Designing a minibinder against ribosomal protein bS6

A protein surface built from beta strands and loops poses a mixed chemical problem. Nonpolar side chains are best shielded from water, while any backbone or charged group buried alongside them needs a new polar partner. The target here, small ribosomal subunit protein bS6 from Pseudomonadota, presents such a surface, with methionines and aromatic rings lying among arginines.

The target sequence is: MRHYEIVFMVHPDQSEQVPGMIERYSETIKQGGGQIHRLEDWGRRQLAYPINKLHKAHYVLLNIEASAEVVEELETAFRYNDAVLRNMIMRKKESITEPSPLTKPKEDRKGDSEAA

The starting design, a 64-residue minibinder, is: PRRYKYAVLFIARGPGDDEPYIGILAQDDDMSDEEFEKEYKVMRKAAEEFKAKGYTVLIIAEYQ

Here is the predicted structure of the unmutated complex.
């Protein structure tokens, strides 16, 4: 088992399907002997820049512990689902249970500006 | 063994309680270096525009 961080972006016209996607992906992970350590449904958000001429997308964050075989199944499911605009699966060295920077607007809002 | 050559997460937060702007870019086996660089340039340009508007921009890049 390895730790993964997954972000996927769903076409805004398909937002209503996201709960079903989450349920299906969660079942795949659990049936493969994995665990979900964090799941954050961010809803429809503005894109930082247009993708496929779209300006909004529905974002979902998952932090999981799963086998490589389960992750391959998830990646294949994302690839064959036309509603999924993008996905990102990153291998992590350990579980991430702390809220992500993506879900802590108050801490980022109160912090100093970060220059690139 | 790597899953992606590069993975990039973009977050732009305004000074208020506004929801953040988000972008992701991952170079899998189907994306050439040229395609990745092209979109990454668009992402970096968006970052400069957000900074000019007073947003805090975070770009996290990982080589897998």
């Amino acid at each position: 088992m390895r730790h993964y961080e997954i972000v996927f972006m769903v076409h805004p016209d398909q937002s209503e399907q996201v709960p079903g996607m989450i349920e299906r992906y969660s079942e795949t992970i659990k049936q493969g002997g994995g665990q979900i350590h964090r799941l954050e449904d961010w809803g429809r958000r503005q894109l930082a820049y247009p993708i496929n001429k779209l300006h909004k997308a529905h974002y979902v964050l998952l932090n999981i512990e799963a086998s490589a075989e389960v992750v391959e199944e998830l990646e294949t499911a994302f690839r064959y689902n036309d509603a999924v605009l993008r996905n990102m699966i990153m291998r992590k060295k350990e579980s991430i249970t702390e809220p992500s920077p993506l879900t802590k607007p108050k801490e980022d809002r109160k912090g100093d500006s970060e220059a690139a | 063994p790597r899953r992606y050559k590069y993975a990039v997460l973009f977050i732009a937060r305004g000074p208020g309680d506004d929801e953040p702007y988000i972008g992701i870019l991952a170079q899998d086996d189907d994306m050439s270096d040229e395609e990745f660089e092209k979109e990454y340039k668009v992402m970096r340009k968006a970052a400069e525009e957000f900074k000019a508007k007073g947003y805090t921009v975070l770009i996290i890049a990982e080589y897998q």

All structures and outcomes here are computed predictions of interface quality, untested by experiment. Each variant is made from the best design so far, called the template, and compared with it.

In the starting model, the binder's second strand runs along the site, with Ile22 and Ile24 supplying both packing and backbone hydrogen bonds. Its first strand covers target Met88, and its helix gathers around target Tyr49.

The first variant, L9D, ranks worse than the starting design. Leu9, on the binder's first strand, rests against target Met88, and with aspartate there the model finds no reliable arrangement of the two proteins. A likely reason is that a carboxylate is costly to remove from water, and a methionine offers little in return.

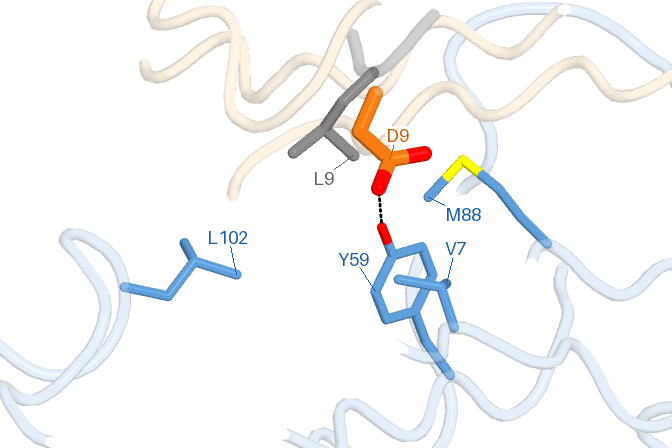
L9D near target Val7, Tyr59, Met88 and Leu102, with the old side chain in gray, the new one in orange and target residues in blue. The close-ups each come from a single predicted structure, whose polar contacts are dashed; the text follows the consensus of the predictions, so the two can differ.

G16Y and I22W, made together, score below the template. Binder Gly16 is a loop residue with no consistent target contact, whereas Ile22 lies against target Trp42 and Tyr59 and shares a backbone hydrogen bond with target Ala48. The variant cannot be placed with confidence. Tryptophan may be too bulky beside those rings, although the loss of a flexible glycine could also matter.

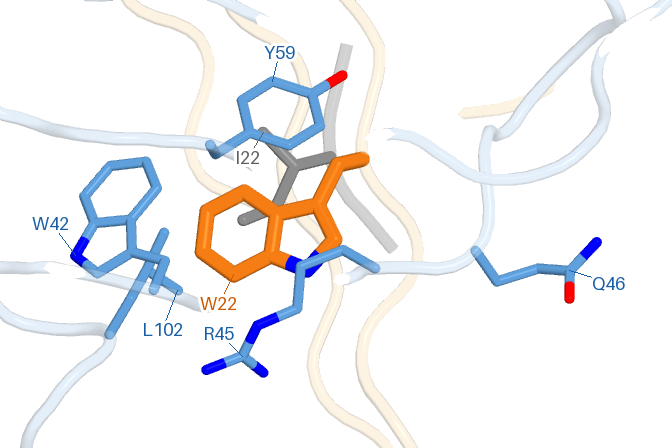
I22W with target Trp42, Arg45, Gln46 and Tyr59.

A7L is predicted to be damaging. Ala7, on the binder's first strand, touches target Met88 and Met90, and the leucine version has no dependable docking. Leucine suits methionine chemically, so the trouble is probably a lack of room.

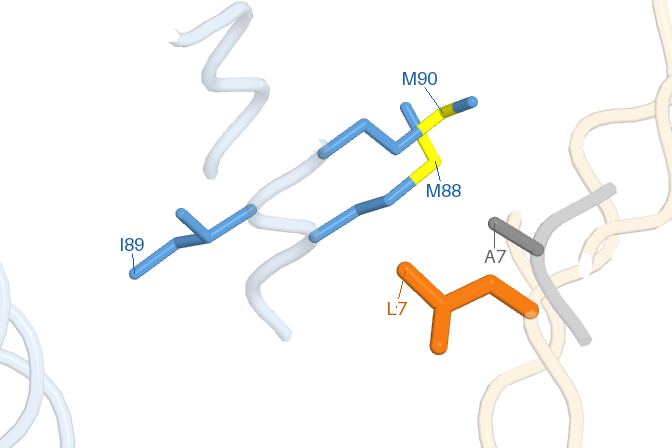
A7L beside target Met88, Ile89 and Met90.

With I24L and E62D, predicted affinity rises. Binder Leu24 keeps the isoleucine's contacts with target Val7, Arg86, Asn87 and Met88, including the backbone hydrogen bond to Arg86. On the binder's third strand, Glu62 forms a salt bridge with target Lys92, while the shorter Asp62 lies against target Met90 instead. Binder Tyr4 also loses its hydrogen bond to target Asn87. A better fit may outweigh the lost polar contacts, but neither change can be credited alone. Both enter the template.

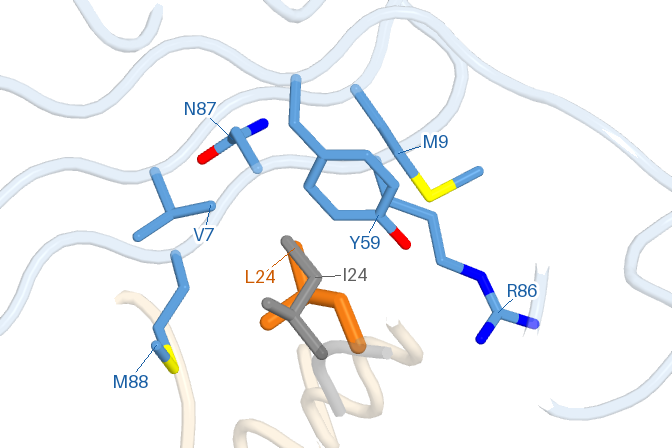
I24L among target Val7, Met9, Tyr59, Arg86, Asn87 and Met88.

Y21I is predicted to be tolerated, ranking about level with the template. At this position on the binder's second strand, isoleucine covers target Gln46, Leu47 and Ala48 as tyrosine does, suggesting that the ring is dispensable. New hydrogen bonds join binder Arg13 to the backbone of target Leu102, and the backbone of binder Pro20 to target Arg45. They bring no net gain, and Tyr21 stays.

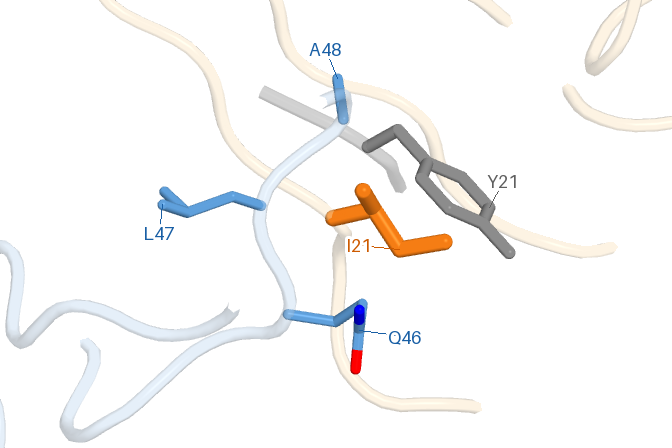
Y21I alongside target Gln46, Leu47 and Ala48.

A26I leaves predicted affinity about where it was. Binder Ala26, further along the second strand, only grazes target Asn87, and isoleucine makes fuller contact. Extra hydrocarbon against a polar amide may simply be worth little. The change is not kept.

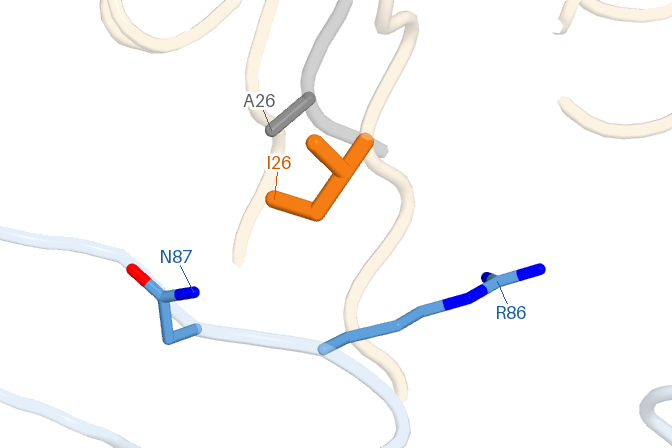
A26I near target Arg86 and Asn87.

A26L, at the same position, ranks worse. The alanine's light touch on target Asn87 gives way to a complex with no trustworthy geometry. Since leucine and isoleucine are the same size, shape is the likelier cause: isoleucine branches next to the backbone and suits strands, while leucine carries its bulk further out.

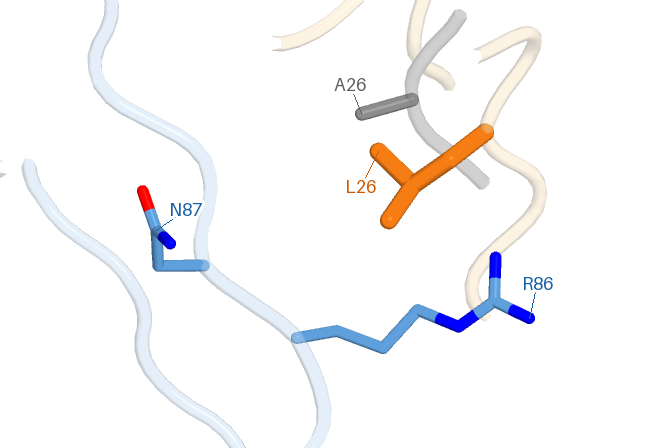
A26L near target Arg86 and Asn87.

The pair I22V and L24Y scores far below the template. In the template, binder Ile22 contacts target Trp42, Arg45 and Tyr59 and pairs its backbone with target Gln46 and Ala48, while binder Leu24 sits among target Val7, Arg86, Asn87 and Met88. No convincing complex emerges for the variant. Valine may underfill one site and tyrosine overfill the other, but their effects cannot be separated.

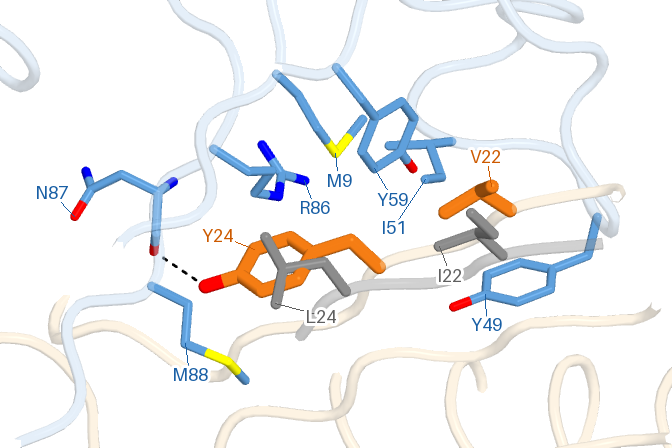
I22V and L24Y with target Met9, Tyr49, Ile51, Tyr59, Arg86, Asn87 and Met88.

For G23A, the predicted effect is large and positive. Binder Gly23, between the two residues just discussed, only brushes target Ala48, Tyr49 and Tyr59. Alanine sets a methyl group against Tyr49, the same target residue that the binder's helix contacts. It plausibly fills a small gap, and it may also steady the strand, since alanine has less backbone freedom than glycine. Ala23 joins the template.

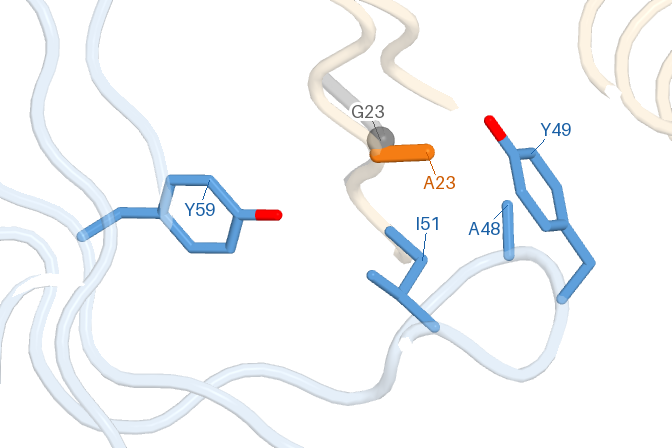
G23A with target Ala48, Tyr49, Ile51 and Tyr59.

A7N scores about the same as this new template. Asparagine keeps the alanine's contact with target Met88, and binder Leu9 gains one there. Meanwhile binder Arg3 leaves target Glu75, and binder Tyr4 loses both its contact with Met88 and its hydrogen bond to the backbone of target Ile89. The interface seems to absorb the amide by rearranging, and Ala7 is retained.

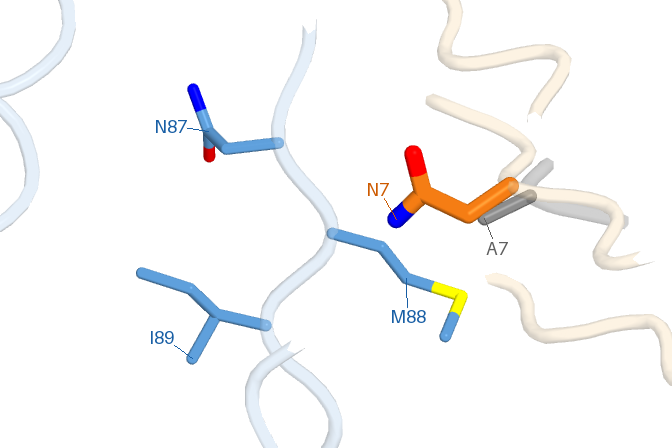
A7N beside target Asn87, Met88 and Ile89.

With A7E, predicted affinity falls. Glutamate still touches target Met88, and binder Leu9 and Arg13 gain contacts with target Met88 and Leu102, respectively. Binder Tyr4 again loses its hold on target Met88 and Ile89. These shifts resemble those seen with asparagine, so the added cost may come from placing a longer, charged side chain against a nonpolar patch.

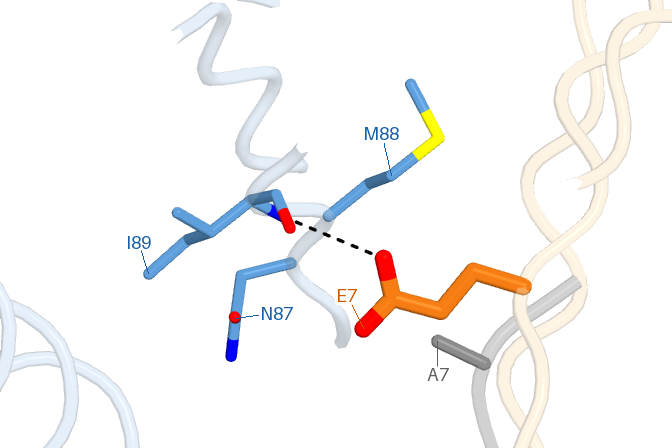
A7E beside target Asn87, Met88 and Ile89.

The predicted effect of R3S is neutral. Arg3, in a loop near the binder's amino terminus, lies against target Glu75 and Ile89, whereas serine scarcely reaches target Glu75 and Asn87. Binder Arg13 picks up a contact with target Leu102. The packing of Arg3 appears to be minor or easily replaced, and the template is unchanged.

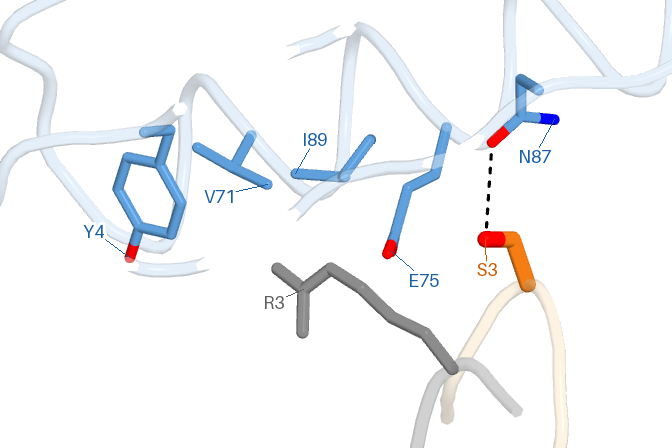
R3S with target Tyr4, Val71, Glu75, Asn87 and Ile89.

Y21Q combined with I22E ranks far worse. The original binder residues together cover target Trp42, Tyr59 and the stretch from Arg45 to Ala48, and with both replaced the binder has no well-defined placement. Glutamate might seem a partner for target Arg45, but it would also bring charge against aromatic rings. That is a plausible cause, though the glutamine may contribute.

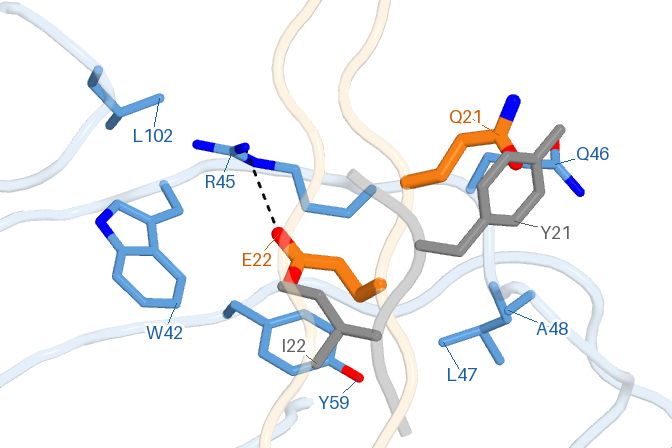
Y21Q and I22E with target Trp42, Arg45, Gln46, Leu47, Ala48 and Tyr59.

Y6M ranks level with the template. Neither tyrosine nor methionine makes a lasting target contact from this spot on the binder's first strand. Neighbouring side chains in a strand point in opposite directions, which may explain how position 6 can be indifferent beside the sensitive position 7. Tyr6 stays.

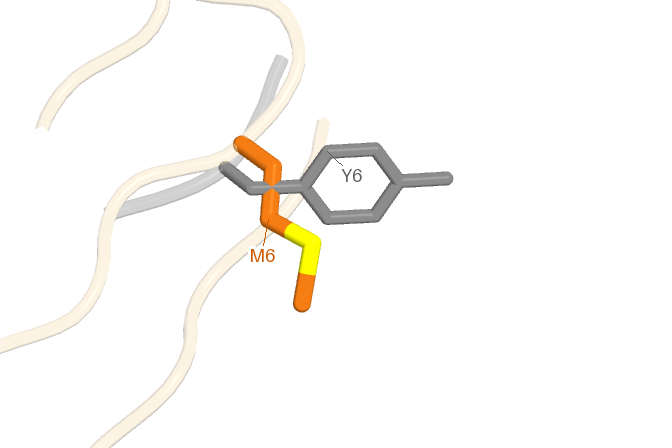
Y6M, with no target residue close enough to be drawn.

D30K is predicted to be advantageous. This binder loop position has no steady contact with the target before or after, but its neighbour Asp29 gains a salt bridge with target Arg79. Replacing one of two adjacent negative charges may let the loop settle with Asp29 facing the arginine. The benefit appears to be indirect, and Lys30 is carried forward.

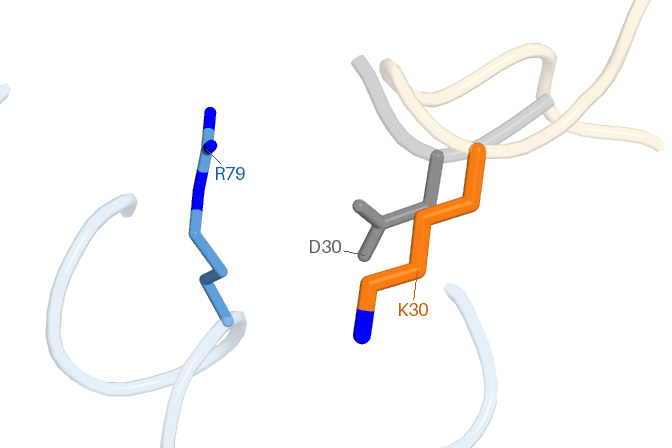
D30K shown with target Arg79.

A7N together with D18G scores below the updated template. Binder residue 7 still meets target Met88, and loop residue 18 has no stable target contact in either form, yet the binder shifts on the target. This variant alone cannot show which change is responsible.

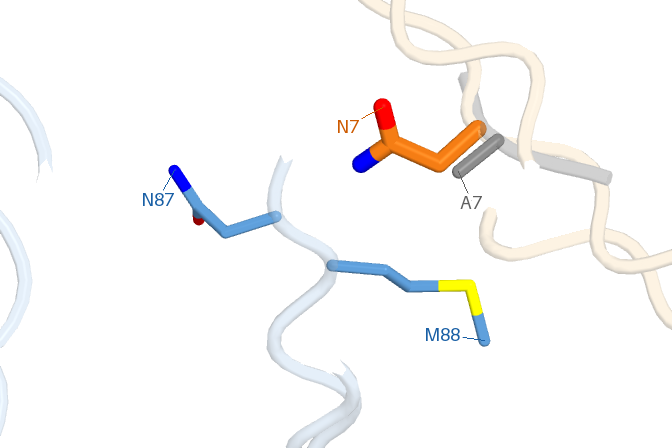
A7N, from the paired variant, beside target Asn87 and Met88.

A7N on its own also ranks worse. Asparagine preserves the contact with target Met88, but the binder again shifts, and its Leu9 loses touch with target Val7. D18G is therefore not needed for a decline. The same change was tolerated before Lys30 arrived, which suggests that asparagine is a marginal fit whose cost depends on the rest of the design.

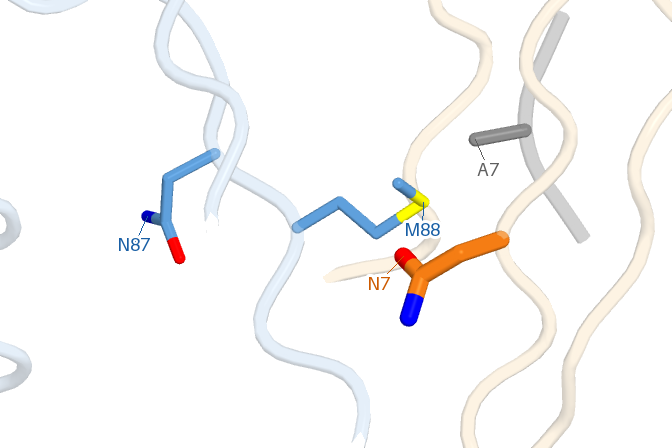
A7N as a single change, beside target Asn87 and Met88.

I60T has a negative predicted effect. On the binder's third strand, both isoleucine and threonine contact target Met90. Elsewhere, binder Tyr21 loses a hydrogen bond to target Gln46 and its packing with Leu47, while binder Arg3 gains a hydrogen bond to the backbone of target Ile89 and binder Glu19 meets target Arg45. The smaller, more polar threonine probably covers the methionine less well, and the distant losses may add to the cost.

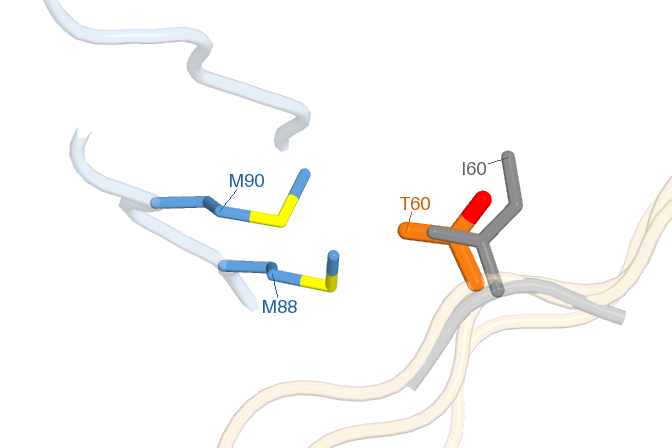
I60T with target Met88 and Met90.

Predicted affinity falls with R44L. Neither side chain at this position in the binder's helix makes a persistent target contact. The variant even gains a salt bridge from binder Arg3 to target Glu75 and a contact from binder Leu24 to target Tyr59, so the contacts do not explain the result. Arg44 stays.

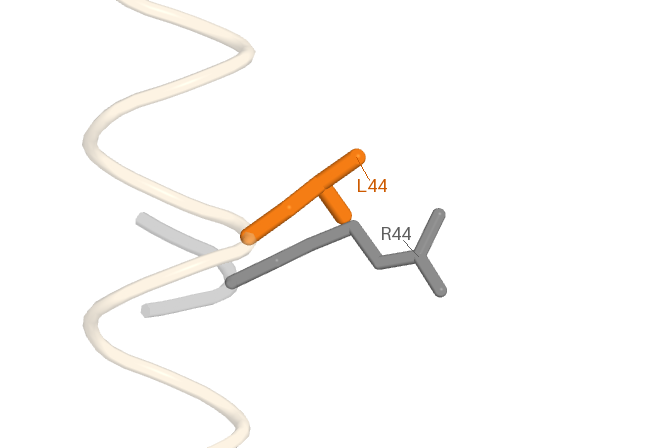
R44L, with no target residue near enough to be drawn.

The best design overall is the template carrying G23A, I24L, D30K and E62D. It ranks far better than the start, and its interface is predicted with confidence.

Its sequence is: PRRYKYAVLFIARGPGDDEPYIALLAQDDKMSDEEFEKEYKVMRKAAEEFKAKGYTVLIIADYQ

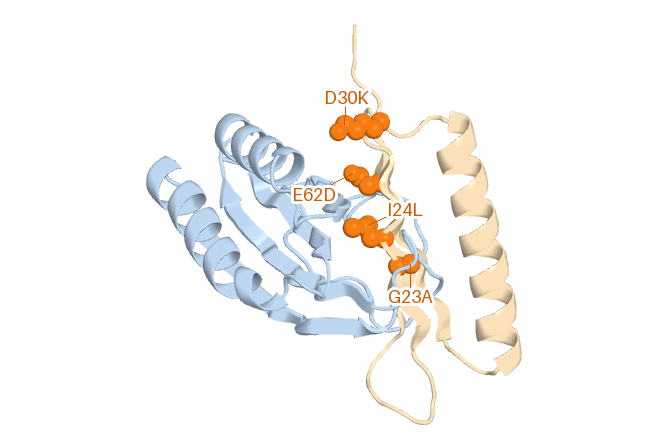
The whole final complex, with the target in pale blue, the binder in pale orange and side chains that differ from the start as orange spheres.

Against bS6, the predictions favor a closely fitted nonpolar strand at binder positions 21 to 24, with backbone hydrogen bonds to target Gln46, Ala48 and Arg86. Position 21 accepts tyrosine or isoleucine. Isoleucine at 22 covers target Trp42 and Tyr59, alanine at 23 does far better than glycine against target Tyr49, and leucine at 24 fits beside target Arg86 to Met88.

Around that strand, the favored side chains are also mostly nonpolar: a small alanine at 7 against target Met88, leucine at 9 against target Val7, and isoleucine at 60 against target Met90. In the final model, binder Phe10 and Phe50 cover target Ala48, and binder Glu39, Val42 and Met43 surround target Tyr49, although no variant probes these positions. The salt bridges come from binder Glu39 and Asp29, which meet target Arg86 and Arg79, respectively.

The predictions disfavor acidic residues at binder positions 7 and 9, leucine at 7, 26 or 44, threonine at 60, and asparagine at 7 in the final background. Tryptophan or glutamate at 22 and tyrosine at 24 are also suspect, though each appears only alongside another change. Overall, the models favor modest adjustments of shape at the centre of this site, with charges placed where they can reach an opposite partner.